Researcher: The target is a DUF4177 domain-containing protein from Actinomycetospora: MDACWEYATLEISAVGLDDGDAAAGERGDSAEWQIYAIGPSGELILEEYRPYRVAWARVYAEQLNRLGKQGWEVVAFAGPQNALVPSAPGLGVGTAPHVVETRFVLRRPAG

The starting antibody Fv, with heavy (HC) and light (LC) chains each numbered sequentially, is: VH: QVQLVQSGAEVKKPGASVKVSCKASGYDFDLYYMHWVRQAPGQGLEWMGEIDDYDEYENYNEKFKSRVTMTRDTSTSTVYMELSSLRSEDTAVYYCARRNHSLSLDLWGQGTTVTVSS VL: DIQMTQSPSSLSASVGDRVTITCRASQGRRSYFAWYQQKPGKAPKLLIYSASKLQTGVPSRFSGSGSGTDFTFTISSLQPEDIATYYCQQFGSFTWTFGQGTKLEIK

Predicted starting complex, target first:
Amino acid sequence: MDACWEYATLEISAVGLDDGDAAAGERGDSAEWQIYAIGPSGELILEEYRPYRVAWARVYAEQLNRLGKQGWEVVAFAGPQNALVPSAPGLGVGTAPHVVETRFVLRRPAG
Amino acid sequence: QVQLVQSGAEVKKPGASVKVSCKASGYDFDLYYMHWVRQAPGQGLEWMGEIDDYDEYENYNEKFKSRVTMTRDTSTSTVYMELSSLRSEDTAVYYCARRNHSLSLDLWGQGTTVTVSS
Amino acid sequence: DIQMTQSPSSLSASVGDRVTITCRASQGRRSYFAWYQQKPGKAPKLLIYSASKLQTGVPSRFSGSGSGTDFTFTISSLQPEDIATYYCQQFGSFTWTFGQGTKLEIK
């Protein structure tokens, strides 16, 4: 059977996180989920933002189903994983802003 | 066809509540978020809030947060907006609008006129 | 939160004129601007999304540009059917914010 596939990527990231936000008492005001999907032609096919107060499991399910109902299926993923962001005072894990990201590769039959 | 059809005009007294419905057809209701936007007579557009497709999470304009409730009924592809403690300044046309995948409102209902008179 | 200033509030122009409407946001976080047309007694209609992308079925005389805090909507050659009120909209801080509107009339 000769399958012809087209591919997309989906990136879901939590940004604006640091332990200082929790210490300052207003977690979630500046933190957010960022969602980007890139289609087979390199075009942005999904761009979405969700407040960080929305649980990660709901964000993942929500965005995966939006793509899934368009025929996309997940074929690989990486994460969730921390990404270290440079800061001026040092490179310590507990003091640097963090990005937590998950990346997916999706496919569907090419039309 | 792809459309949003809203319930009919309402006349209410101050202090009452109104519940406006918006029925979607012609597209996959679960793929899109629904927004509510109102327009007072002779005035511009004012965003009221949105409701999600999966997690019952609502995101309301702070101005209305204490008085507005948005709900969904997936089995009928219908969203609802209820505004309580109505005031004369709530007299407006209320629109439902679908958010596309690029943060823009690409499909609008016909509007529902709500008149609040003392 | 984000404040939107749309200019002008009203505009009178002749058929064939180039028409320009601007919006300025108080904060320039993202380039997510949209432009809507509303004819009297009708619901708004999306014309431009993502600052510069033309919605399907919208004539090519409509265009948008800008970044940061300053965004521009242009009708390259005004037509009689373009009589409407035009609104800009931005997304920021989980809020959809509309400009005050520009009422466009034909001389």

Modeller: Every structure and binding effect here is a computational prediction, not a measurement.

Researcher: Is HC D28N and L103M with LC F94L a better, worse or equivalent binder?

Modeller: Far worse, as predicted, with no reliable pose. In the parent, HC D28 grazes target K69, HC L103 rests on target E48 and Y49, and LC F94 covers target E32, Y49, R50 and P51. Losing that broad aromatic contact may matter, but the mutations can't be separated.

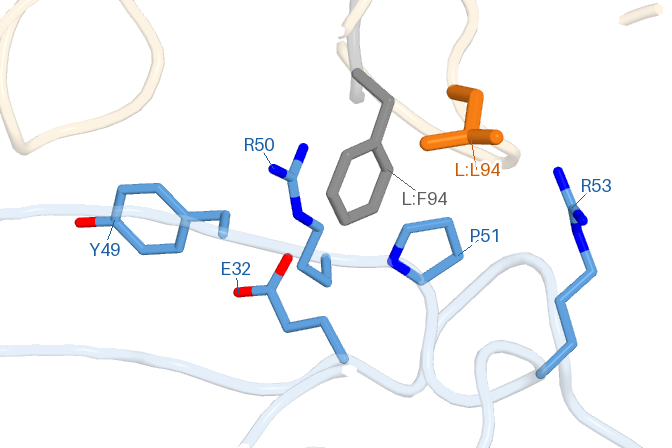
LC F94L near target E32, Y49, R50 and P51, with the old side chain gray, the new orange and the target blue. Throughout, dashed lines are the polar contacts of just the one model drawn; some don't hold up in repeat predictions, and the text doesn't count them.

Researcher: Would binding suffer with HC D52F?

Modeller: No, predicted binding improves, and this becomes the parent. The CDR-H2 aspartate pairs with target R50 but sits near target E62, another acid. Phenylalanine packs against E62 instead. Relieving that repulsion probably outweighs losing the salt bridge and HC Y33's hydrogen bond to target Q63.

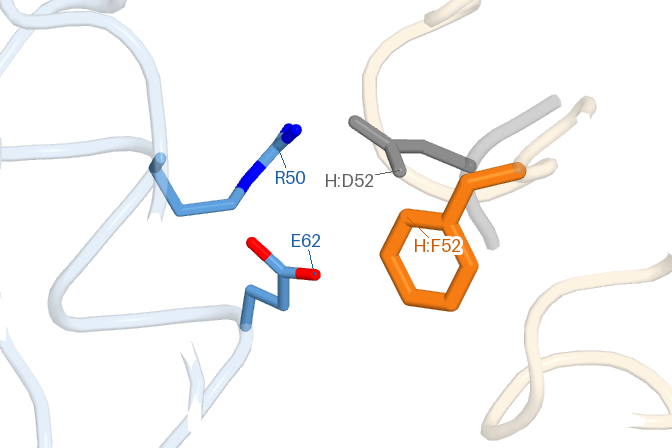
HC D52F beside target R50 and E62.

Researcher: Which way does binding move with HC F52W, Y54F, D55K and R99L?

Modeller: Sharply downward in the prediction, with no dependable pose. The parent's two rings lie against target E62, while HC D55 and R99 form salt bridges with target R50 and E48. Removing both charge pairs could be costly, though the ring changes may contribute.

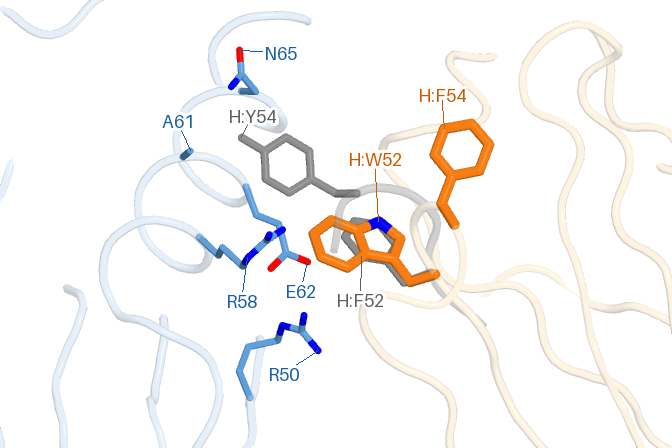
HC F52W and Y54F overlaid on the parent's pose, near target R50, A61 and E62.

Researcher: What is predicted for HC R99Y?

Modeller: Decline, and a large one. This CDR-H3 arginine pairs with target E48, which neutral tyrosine cannot do. The mutant has no convincing pose, suggesting the salt bridge is an anchor.

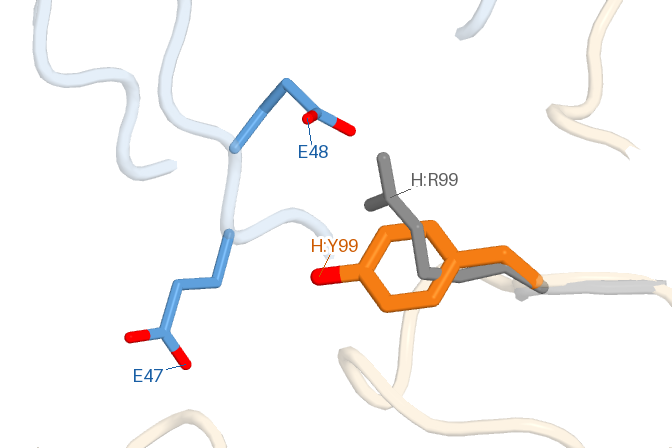
HC R99Y overlaid on the parent's pose, beside target E47 and E48.

Researcher: Would HC L103Y hurt the grip?

Modeller: Yes, modelled binding weakens. The CDR-H3 leucine packs against target E47 and Y49. Tyrosine keeps the Y49 contact and hydrogen-bonds to its backbone and to target E48. Despite further gains nearby, HC H101 loses its backbone bond to target E47 and HC D55 its bridge to target R50. The larger ring may disturb its neighbours.

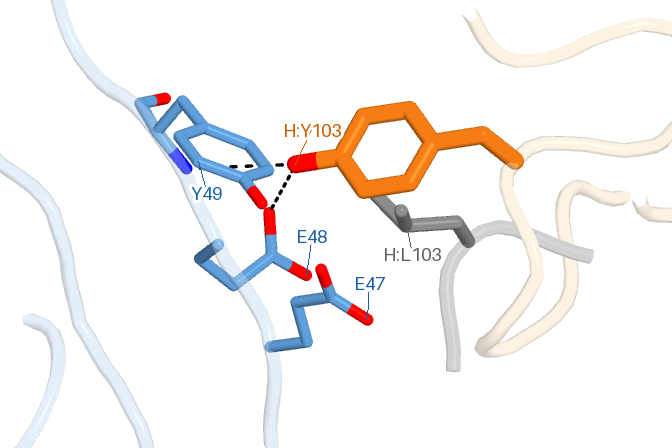
HC L103Y beside target E47, E48 and Y49.

Researcher: How does HC Y33I rate?

Modeller: As a worse binder, computationally. The CDR-H1 tyrosine lies against target E48 and hydrogen-bonds to target R50 and E62. Isoleucine only brushes E48, and HC D28's salt bridge to target K69 also goes. This charged patch seems to suit tyrosine's reach and hydroxyl.

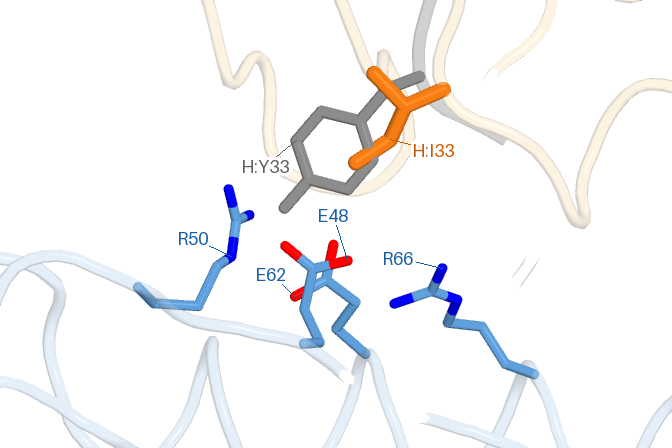
HC Y33I among target E48, R50 and E62.

Researcher: Would binding suffer from HC D55E and H101F with LC T95S?

Modeller: No, it is predicted to improve, and all three carry forward. HC F101 keeps histidine's packing on target L46 and R66 and its backbone bond to target E47, giving up a hydrogen bond to R66. HC E55 trades a bridge to target R50 and proximity to target E62 for packing on target R58. LC 95 makes no lasting contact either way, and HC Y33 loses its bond to E62. A more hydrophobic ring or reduced repulsion might explain the gain, but neither is isolated.

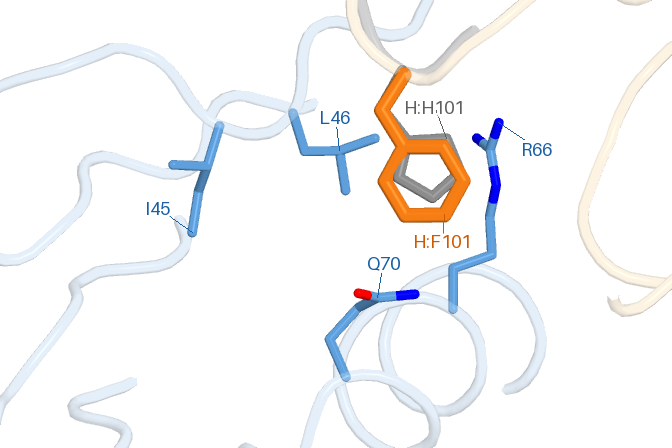
HC H101F near target I45, L46, R66 and Q70.

Researcher: Where does binding go with HC L31Y, D53L and E56G plus LC S93R?

Modeller: Upward, by prediction, making this the parent. HC Y31 retains leucine's contacts with target R66 and K69 and adds N65 on the same helix. In CDR-L3, LC R93 gains what serine lacks: a salt bridge to target E32, packing on target S30 and hydrogen bonds to the target's D29 and A31 backbone. HC 53 and 56 have no stable contacts before or after, while HC Y54 gains a bond to target N65. The wider interface plausibly helps, though the credit can't be divided.

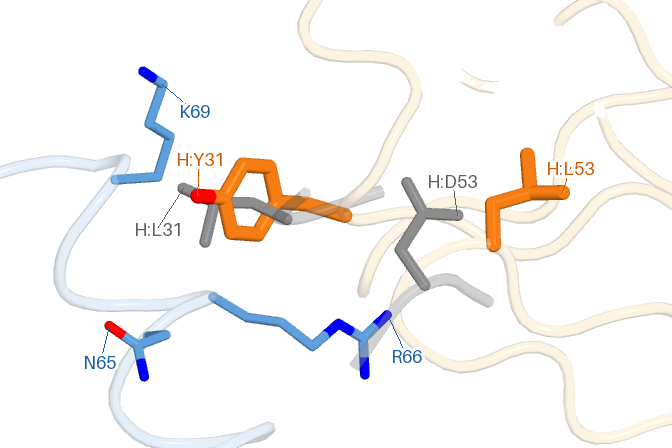
HC L31Y and D53L, with target N65, R66 and K69.

Researcher: What verdict describes HC Y31R and Y33G with LC Q27L and F94V?

Modeller: Decline, predicted to be steep, with no trustworthy pose. LC Q27 has no regular contact, but the other mutations strip rings from the target's helix, E48 and the Y49 patch. Arginine at HC 31 might also repel target R66 and K69.

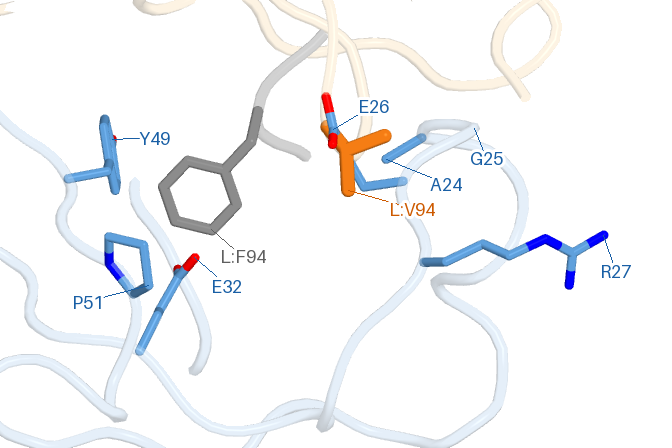
LC F94V overlaid on the parent's pose, near target E32, Y49 and P51.

Researcher: Would HC F52G, Y54D and Y57I hurt the grip?

Modeller: Yes, the computed grip is far weaker, and the pose moves. HC F52 packs against target R50, E62 and R66, whereas glycine merely skims R50. HC D54 pairs with target R58 but replaces packing on target E62 and N65 with a like charge near E62. HC I57 leaves target R50 and P51 for V54 and R58. The new contacts apparently can't replace three rings.

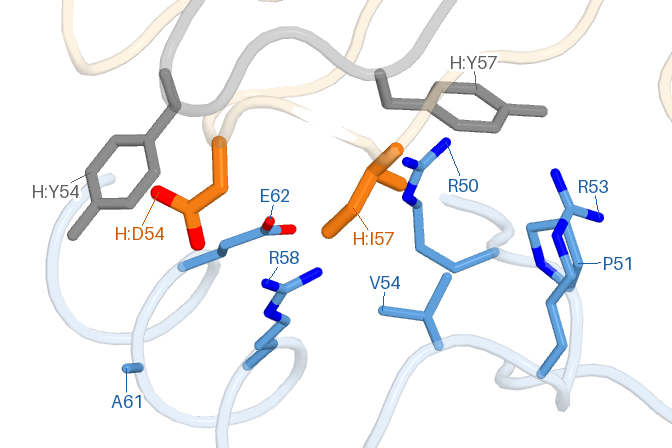
HC Y57I and Y54D near target R50, P51, V54, R58 and E62.

Researcher: Are HC Y31N, Y54F and F101N together better, worse or equivalent?

Modeller: Far worse in the prediction, with a shifted pose. HC N31 loses target N65, and HC F54, without its hydroxyl, hardly reaches target N65 or E62. HC N101 keeps target L46 and E47 but swaps packing on target R66 for a hydrogen bond. A looser hold on the helix may be the shared cause.

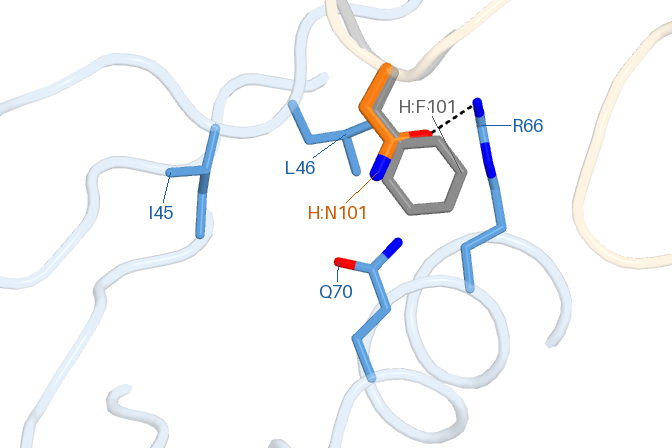
HC F101N near target L46, R66 and Q70.

Researcher: Would binding suffer with HC F52V alone?

Modeller: Yes, modelled binding suffers badly, and no clear pose emerges. Valine is probably too short to span target R50, E62 and R66 as phenylalanine does, so simply being uncharged seems insufficient.

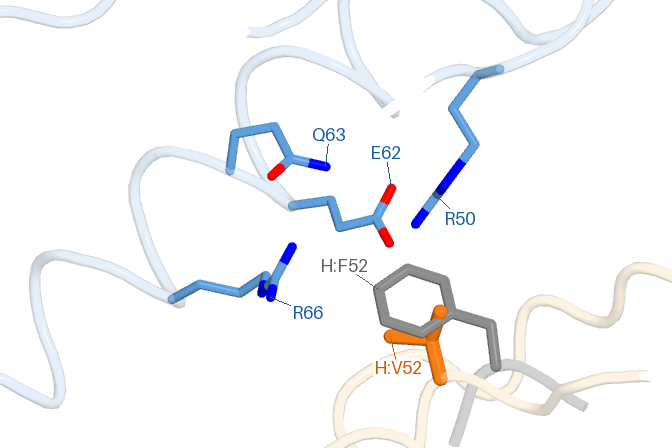
HC F52V among target R50, E62 and R66.

Researcher: Which direction does HC F101Q take it?

Modeller: Far downward, computationally, without a reliable pose. Glutamine could still make the backbone bond to target E47, so the likelier loss is a flat ring against target L46 and R66, which both histidine and phenylalanine supply.

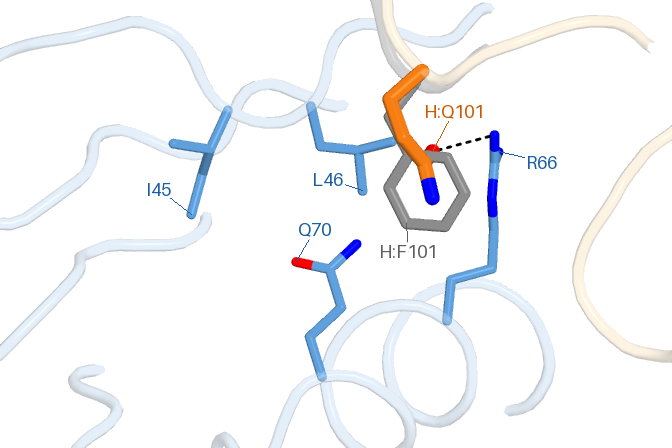
HC F101Q near target I45, L46 and R66.

Researcher: A verdict on LC R29I, R93G and F94Y?

Modeller: Decline, a large predicted one, with the pose unresolved. LC R29 has no persistent contact. Glycine removes LC R93's hold on target D29 to E32, and tyrosine adds a hydroxyl to the ring packed against target Y49 and P51. Either could be responsible.

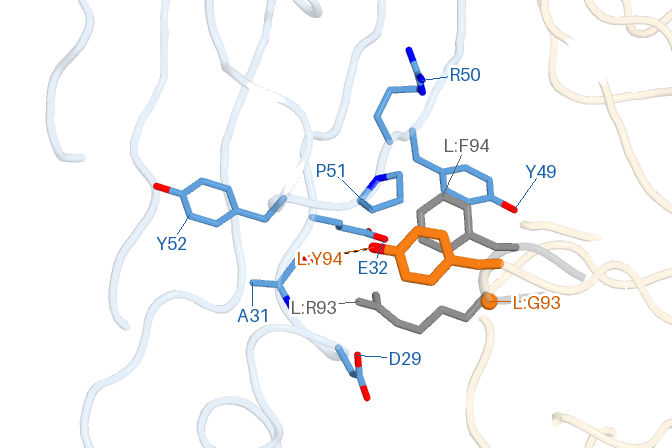
LC F94Y and R93G near target D29, A31, E32, Y49 and P51.

Researcher: Would HC L103Y hurt the grip of the current parent?

Modeller: Yes, and the predicted loss is now large, with no dependable pose. Leucine again rests on target E47 and Y49. Two setbacks on different parents suggest the spot suits a smaller side chain than tyrosine.

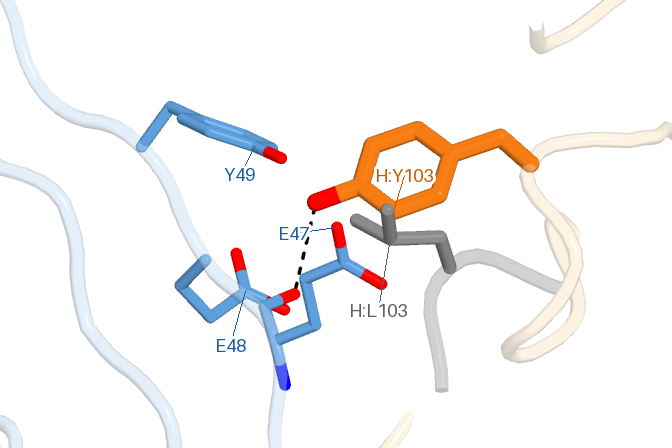
HC L103Y next to target E47, E48 and Y49.

Researcher: How would you evaluate HC N100G with LC F91I and R93V?

Modeller: As a far worse binder by prediction, lacking a credible pose. HC N100 only grazes target R66, but LC F91 packs against target Y49, and valine cannot reproduce LC R93's salt bridge or hydrogen bonds. Glycine might also loosen CDR-H3.

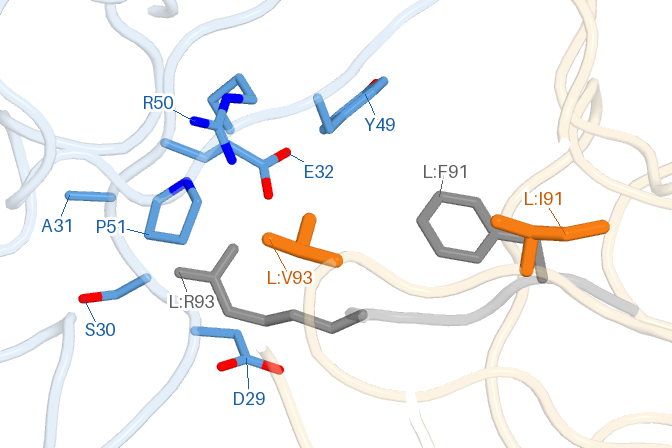
LC R93V and F91I near target D29, S30, E32 and Y49.

Researcher: Would binding suffer from HC R99I with LC G28Q, F91E and R93I?

Modeller: Yes, severely in the model, and the pose is uncertain. LC G28 has no stable contact. The other mutations remove the arginines paired with target E48 and E32 and replace a ring on target Y49 with an acid, probably a poor match for this acidic surface.

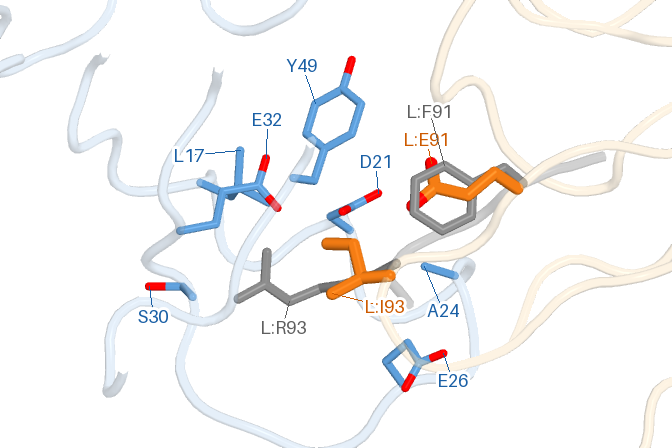
LC R93I and F91E overlaid on the parent's pose, near target E26, E32 and Y49.

Researcher: Which way does binding move with HC F52Y plus LC S31Y and F94L?

Modeller: Steeply downward, as computed, with no firm pose. LC S31 makes no lasting contact. HC 52 gains a hydroxyl amid target R50, E62 and R66, and LC 94 loses its ring. Every mutant altering LC F94 falls, but none changes it alone.

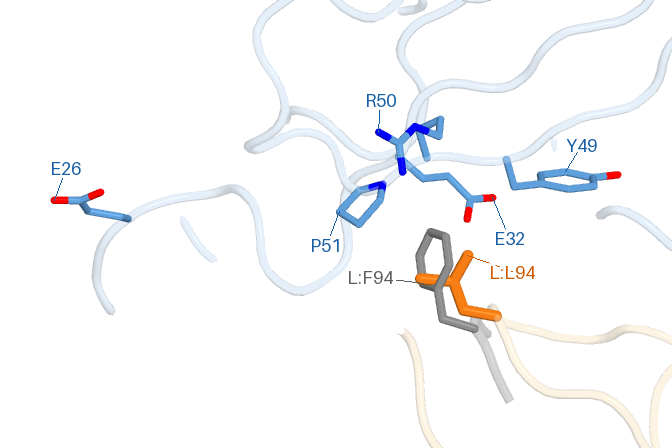
LC F94L near target E32, Y49, R50 and P51.

Researcher: Which design is best overall?

Modeller: The one combining HC L31Y, D52F, D53L, D55E, E56G and H101F with LC S93R and T95S. It is predicted to bind far better than the start, with moderate confidence in its interface.

Its sequence is: VH: QVQLVQSGAEVKKPGASVKVSCKASGYDFDYYYMHWVRQAPGQGLEWMGEIFLYEGYENYNEKFKSRVTMTRDTSTSTVYMELSSLRSEDTAVYYCARRNFSLSLDLWGQGTTVTVSS VL: DIQMTQSPSSLSASVGDRVTITCRASQGRRSYFAWYQQKPGKAPKLLIYSASKLQTGVPSRFSGSGSGTDFTFTISSLQPEDIATYYCQQFGRFSWTFGQGTKLEIK

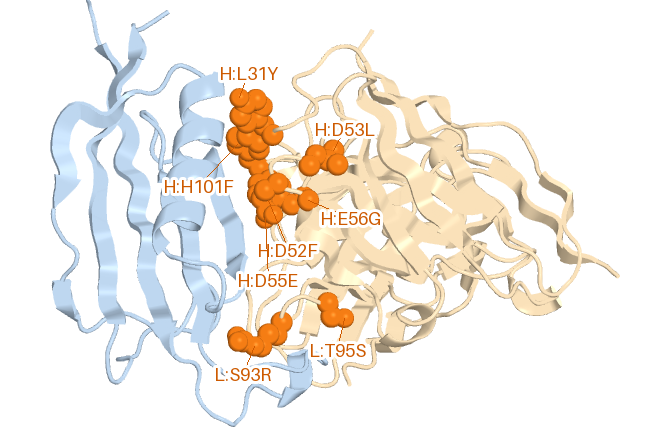
The final complex, target pale blue and binder pale orange, with mutated side chains as orange spheres.

Researcher: What does this target want from a binder?

Modeller: The predictions favor rings along its helix and neighbouring strand, with arginines facing its acids. Single mutations support phenylalanine at HC 52 against target R50, E62 and R66, tyrosine at HC 33 and arginine at HC 99 for target E48, a ring at HC 101 against target L46 and R66, and leucine at HC 103 beside target Y49.

Combined mutations more tentatively support tyrosines at HC 31, 54 and 57, phenylalanines at LC 91 and 94 on target Y49, and arginine at LC 93 for target E32. The predictions argue against shrinking these rings, neutralizing those arginines, putting tyrosine at HC 103, or adding acids near target E62, although the final design tolerates HC E55 there, paired with target R50.